A methionine in a helix near the C-terminus, flanked by alanine and leucine side chains, marks a nonpolar patch on the target, a Hedgehog/Intein (Hint) domain-containing protein from Roseobacteraceae. The helix gives way to a loop containing glycines, leucines and a proline.

Target sequence: MLLSHETAFARFTAVTATMAPPAPGLPAGTMLETEAGWSPVEEIRPGTRVATIDGGFCQVIAAHAVPPAPAPLWRIPGGTLGTCSDLLLPEGHFLALNGPDCRHLFGLPTVLAPVAALAGFEGIHRLPARPLPAHSLRFAEEEVVWAQTGARILMPGEAPGRHFQRLDYGQTRALLMLRSGGNLAPDLAA

Starting design, a 64-residue minibinder: ELDAENLTAEEFLEEFREFDEEFRERNRRAGYDDPDYYDRPGYRRDYDYFYEKFGKAFFERRNR

The predicted pose of the binder on its target:
Amino acid sequence: MLLSHETAFARFTAVTATMAPPAPGLPAGTMLETEAGWSPVEEIRPGTRVATIDGGFCQVIAAHAVPPAPAPLWRIPGGTLGTCSDLLLPEGHFLALNGPDCRHLFGLPTVLAPVAALAGFEGIHRLPARPLPAHSLRFAEEEVVWAQTGARILMPGEAPGRHFQRLDYGQTRALLMLRSGGNLAPDLAA
Amino acid sequence: ELDAENLTAEEFLEEFREFDEEFRERNRRAGYDDPDYYDRPGYRRDYDYFYEKFGKAFFERRNR
Repeated sequence: MLLSHETAFARFTAVTATMAPPAPGLPAGTMLETEAGWSPVEEIRPGTRVATIDGGFCQVIAAHAVPPAPAPLWRIPGGTLGTCSDLLLPEGHFLALNGPDCRHLFGLPTVLAPVAALAGFEGIHRLPARPLPAHSLRFAEEEVVWAQTGARILMPGEAPGRHFQRLDYGQTRALLMLRSGGNLAPDLAA
Repeated sequence: ELDAENLTAEEFLEEFREFDEEFRERNRRAGYDDPDYYDRPGYRRDYDYFYEKFGKAFFERRNR
């Protein structure tokens, strides 16, 4: 007799993954730096070379429109995290953070923060879930790319390796608390 | 218990994790989802308390 919760859950999970939203994409209109200059994500094609935080350019292997599905949405106000204009990110994205506090807490120059863990920092806030046209890009290996001038966004790779340390929610909040000098309350003028 | 004035980064992160878990549990019992807790009055008060107790000394020592 097989009464495994994991067996039933695993089948449900597999079906859900088949019909679930794909990995998060970038909303149409998100500007990424390419070898030919800044380009909206919806215009990027396989073969396009996109600037990475490593100082080079990496070739996009796959680019797909993502079917619109409602998901929690985060607004990063322009002027925040080095951005020149508002950045909208669906739930599930990671942003790279850097600075002396990253080295002091984690021993690494750069770490990845889940976007939800940035809530309240410099006016970053949740918006009502809504479907947005979005585009998924994939590289040979995971990369961090530049968006909206100074935002650093993790993009997936086909290779299974991970190049960057991902923080969990609590680790991110600890970093932000130190960066903010204890004050994580949202600013009014987000 | 650990000396708040001499925490290593690893000890500081562990103290913060425990604090943050307790804070999130209180908010969950009060009916708030985790991403929404940043708008609640208790968020600022509780984080200010932790900063004054542990974070300030750690932050100032790091910046000397």

All structures and changes in binding described here are computational predictions, not experimental observations. Each variant is compared with its parent, the best design up to that point. Substitutions always refer to the binder.

The starting design has no reliably modelled binding mode. With F16→V in helix 1 and F58→I in helix 2, predicted affinity falls. Both replace aromatic rings with smaller branched groups, but neither parent nor variant docks convincingly, so contacts offer no explanation.

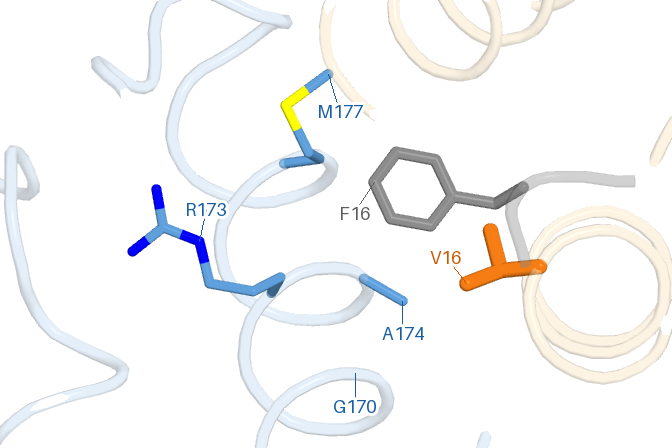
F16→V beside target G170, R173, A174 and M177, with the old side chain gray, the new one orange and target residues blue. Only one of the repeated predictions is pictured each time, with dashes for its possible hydrogen bonds; the text follows the consensus of the predictions, so the two can differ.

D20→I with Y51→Q also lowers predicted affinity. Helix 1 loses a charge and helix 2 a ring, and the binder's placement remains too uncertain to interpret.

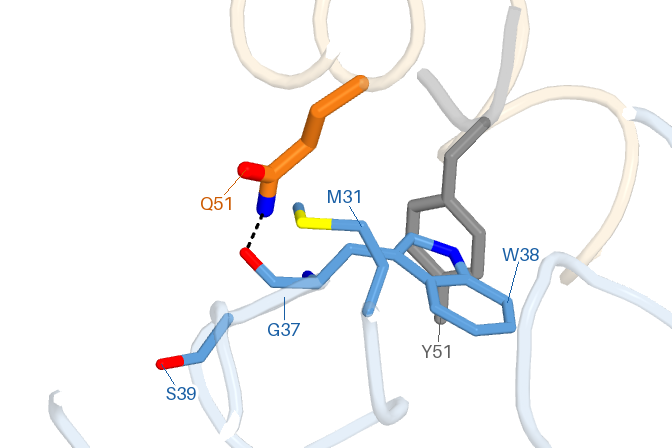
Y51→Q near target M31, G37, W38 and S39, with the parent overlaid on the variant's complex.

Y38→P and F59→L together raise predicted affinity, and this variant becomes the parent. A defined interface appears, with L59 in helix 2 resting against target L178 and P38, in the loop, grazing target P186. Leucine suits a nonpolar partner and proline may stiffen the loop, but their contributions cannot be separated.

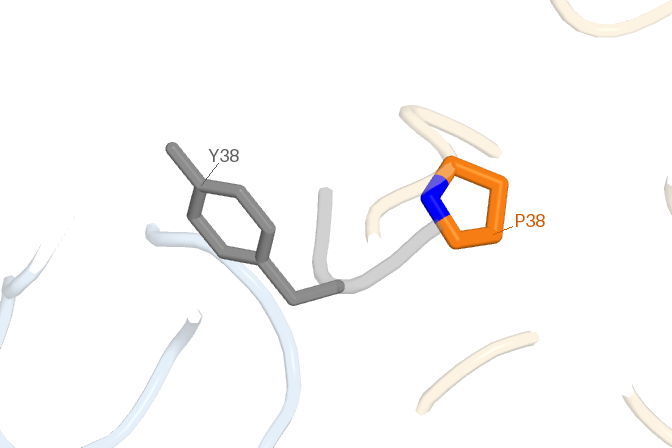
Y38→P, with the parent overlaid on the variant's complex and no target residue close enough to show.

Predicted affinity falls sharply with D34→Y and Y47→N. In the parent, D34 forms a salt bridge with target R126, and Y47 lies against target M177 and L184. The variant cannot be placed reliably, plausibly because tyrosine lacks the charge for the former contact or asparagine lacks the reach for the latter.

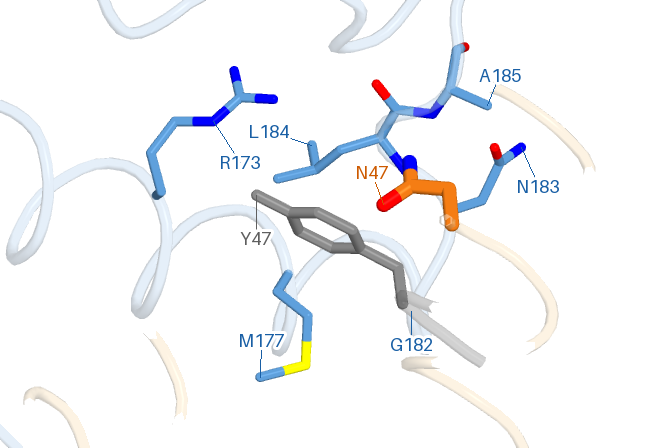
Y47→N, overlaid on the parent's complex near target R173, M177, G182 and L184.

F12→L alone produces a large rise in predicted affinity and is carried forward. In helix 1, F12 contacts target L105, M177 and L178, whereas leucine keeps only L178. Elsewhere, binder Y47 gains packing against target G182, Y51 against L178, and N63 hydrogen-bonds to H104, while hydrogen bonds from binder Y43 to R173 and R44 to N183 disappear. The smaller side chain may let helix 2 settle more closely on the target.

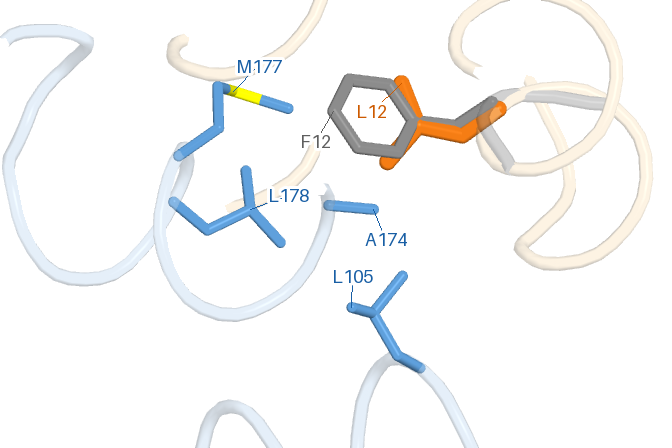
F12→L among target L105, A174, M177 and L178.

When Y43→F accompanies Y47→Q in helix 2, predicted affinity falls steeply. The binder shifts, and position 43 trades a glancing contact with target P186 for packing against R173. Q47 still meets target M177 and L184, but the tyrosine's hydrogen bond to R173 and the contacts with G182 are gone. Lost polar anchoring may contribute.

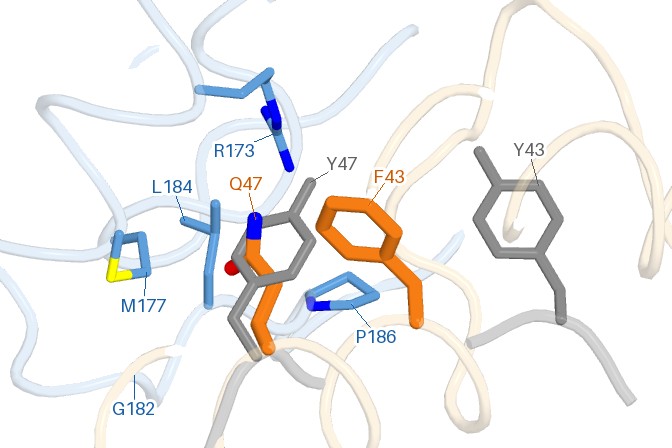
Y47→Q and Y43→F near target R173, M177, G182, L184 and P186.

Pairing Y47→Q with D48→K raises predicted affinity, giving the next parent. The binder shifts here too. Q47 gives up the bond to target R173, keeps the packing against M177, G182 and L184, and hydrogen-bonds to the backbone of N183 and L184. Position 48 exchanges a backbone hydrogen bond with target G182 for one to G181 and packs against G182, while binder F23 gains contact with target P186. Long, flexible polar side chains seem suited to this exposed backbone, although neither substitution is tested alone.

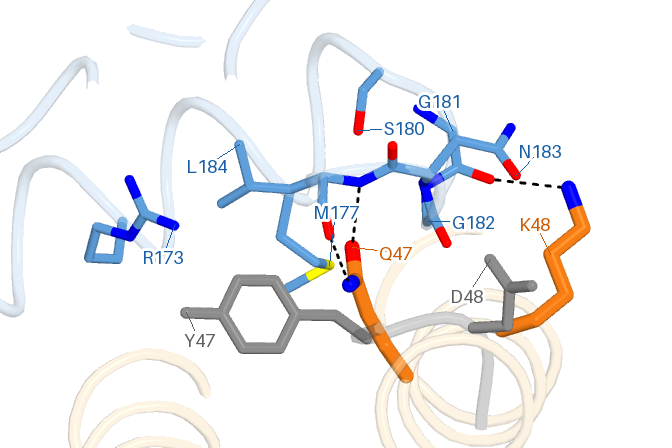
Y47→Q and D48→K beside target M177 and the stretch from S180 to L184.

F16→Y causes a large fall in predicted affinity. The parent's F16 sits against target R173, A174 and M177, and adding just a hydroxyl leaves no dependable binding mode. The ring probably occupies a snug space where that group is crowded or lacks a hydrogen-bond partner.

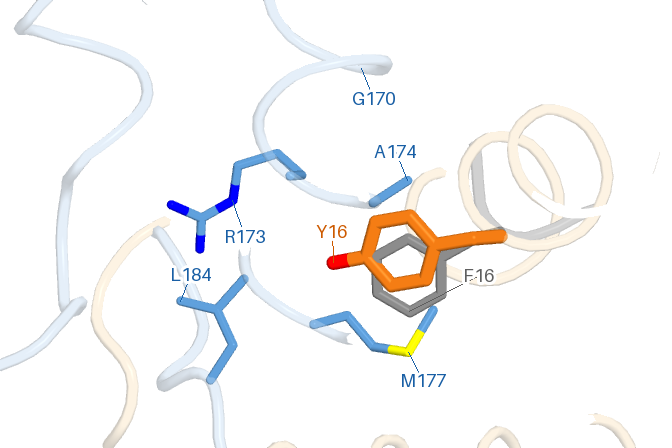
F16→Y, overlaid on the parent's complex near target G170, R173, A174, M177 and L184.

With Y43→F and R62→Q, predicted affinity drops markedly. Y43 lies against target A185 and P186, but F43 holds no lasting contact, while position 62 stays against target H104. Hydrogen bonds from binder Q47 to the N183 backbone and from N63 to H104 are lost. Both variants containing F43 fare badly, suggesting a role for the hydroxyl, though each carries another change.

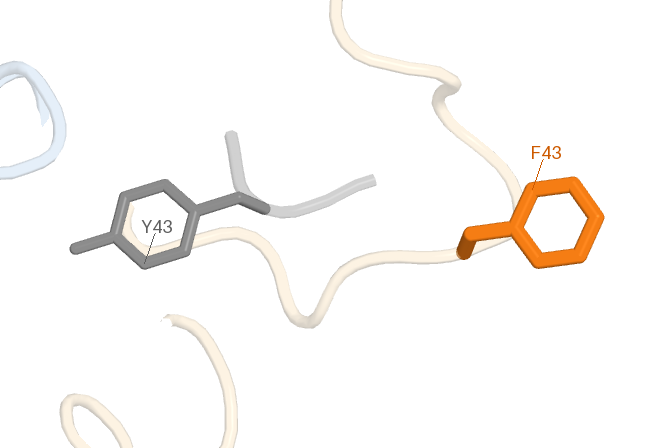
Y43→F, with the parent overlaid on the variant's complex and no target residue within drawing range.

Combining F16→Y with N27→L lowers predicted affinity greatly. The contacts of F16, and that of N27 with target L188, give way to an unresolved interface. Since tyrosine at 16 is damaging by itself, little can be inferred about leucine at 27.

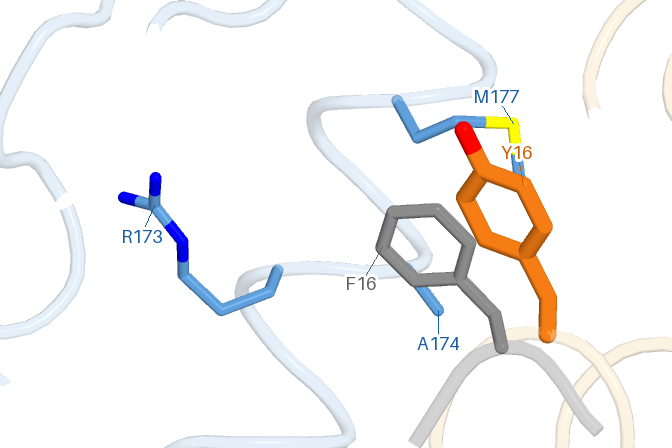
F16→Y from the N27→L variant, overlaid on the parent's complex near target R173, A174 and M177.

F16→Y with E25→A likewise brings a steep predicted fall. E25 has no persistent target partner, and docking is again uncertain, consistent with the tyrosine being responsible.

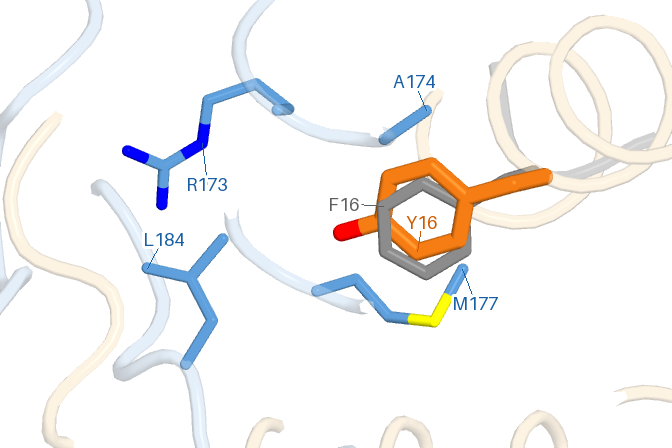
F16→Y from the E25→A variant, overlaid on the parent's complex near target R173, A174, M177 and L184.

For L13→Q with F23→Y, predicted affinity falls far below the parent's. L13 contacts target L105 and F106, and F23 contacts P186 and L188. The variant binds in a different arrangement, with Q13 hydrogen-bonding to target T149 and the G82 backbone and touching C84, while Y23 is disengaged. Adding polar groups opposite nonpolar patches probably disfavors the original arrangement.

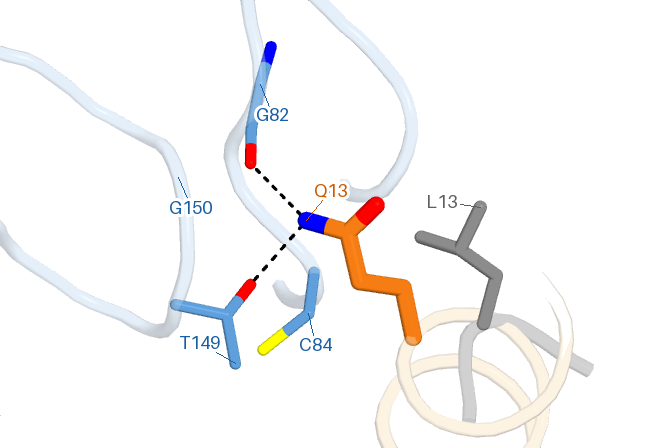
L13→Q near target G82, C84, T149 and G150, with the parent overlaid on the variant's complex.

A large fall in predicted affinity follows Y51→H and R62→D, and no reliable complex remains. The parent's Y51 spans target M177, L178, G181 and G182, and R62 lies along H104. Histidine offers a smaller, more polar ring, and aspartate shortens the side chain and reverses its charge; either could be responsible.

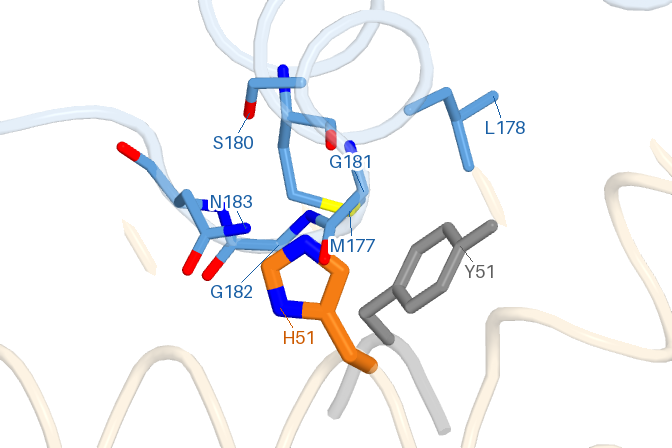
Y51→H, overlaid on the parent's complex near target M177, L178, G181 and G182.

Y43→E and Q47→I reduce predicted affinity severely, leaving the binder without a settled position. Glutamate puts a charge where a ring met target A185 and P186, and isoleucine cannot reproduce glutamine's side-chain hydrogen bonding near N183 and L184. Both plausibly loosen the hold on the target loop.

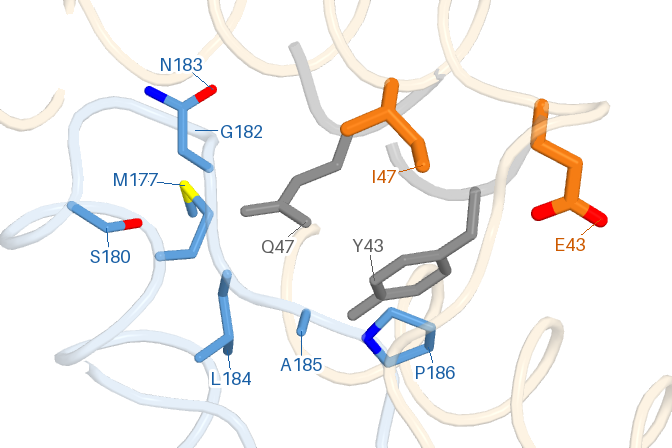
Q47→I and Y43→E, overlaid on the parent's complex near target M177, N183, L184, A185 and P186.

Predicted affinity also falls substantially with R40→I and F58→V, and docking becomes unreliable. In the parent, loop residue R40 rests on target L188, and F58 bridges H104, L105 and L178. Valine is probably too small to span those residues, though the loop change may matter too.

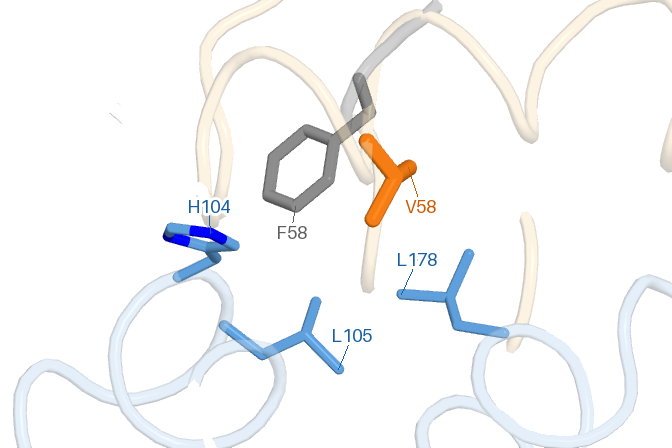
F58→V, overlaid on the parent's complex near target H104, L105 and L178.

The loop substitutions Y32→H and D39→R lower predicted affinity sharply. Position 32 loses a faint contact with target L188, position 39 has no lasting partner before or after, and the binder shifts. These small contact changes do not explain so large an effect.

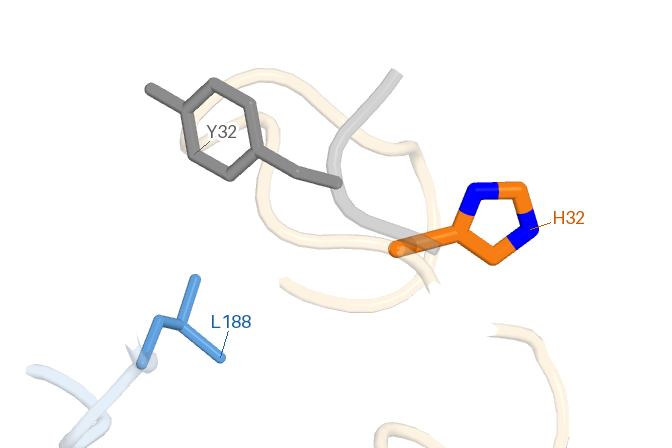
Y32→H near target L188.

P35→K, also in the loop, makes predicted affinity fall. Unlike the proline, lysine brushes target L188. Binder R24 gains a salt bridge with target D187, and binder Y37 meets P186 as F23 leaves it. The new contacts bring no net benefit, perhaps because proline helps hold the loop's shape.

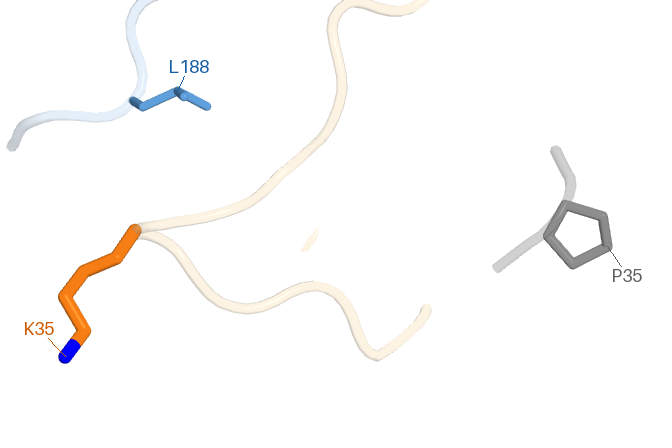
P35→K near target L188, with the parent overlaid on the variant's complex.

With R17→L and R62→H, the predicted fall is large. Position 17 exchanges a salt bridge with target D168 for packing against G170, while H62 remains against target H104. Binder F23 loses P186, and Q47 its bond to the N183 backbone. The missing charge pair is a plausible cause, but is not isolated.

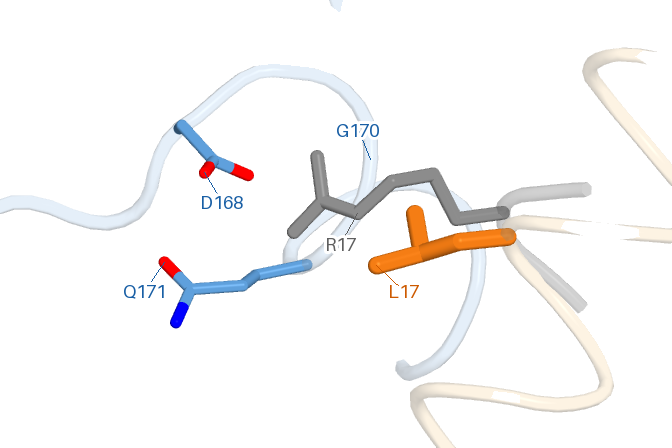
R17→L near target D168, G170 and Q171.

The best design overall is the variant that introduces Y47→Q and D48→K, inheriting Y38→P, F59→L and F12→L. Its predicted affinity is far above that of the start, and its interface is modelled with confidence.

Final sequence: ELDAENLTAEELLEEFREFDEEFRERNRRAGYDDPDYPDRPGYRRDQKYFYEKFGKAFLERRNR

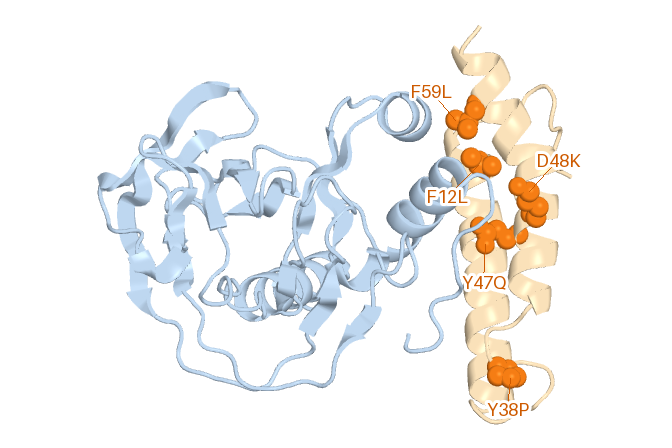
The final complex, with the target pale blue, the binder pale orange and side chains that differ from the start as orange spheres.

The predictions favor a binder that covers target L105, F106, A174, M177 and L178 with closely fitted hydrophobic side chains. The clearest preferences are leucine over phenylalanine at 12 and phenylalanine over tyrosine at 16. Paired substitutions more tentatively support leucines at 13 and 59 and large rings at 51 and 58. Along the target loop, they favor Q47 with K48 for backbone hydrogen bonds, and F23 and Y43 around P186. At the edges, the preferred design keeps R17 opposite target D168, and R62 and N63 beside H104. The models disfavor adding polar groups to the nonpolar contacts or shrinking the rings at 51 and 58, and they suggest caution with the binder's loop, where even residues making little contact can affect predicted affinity.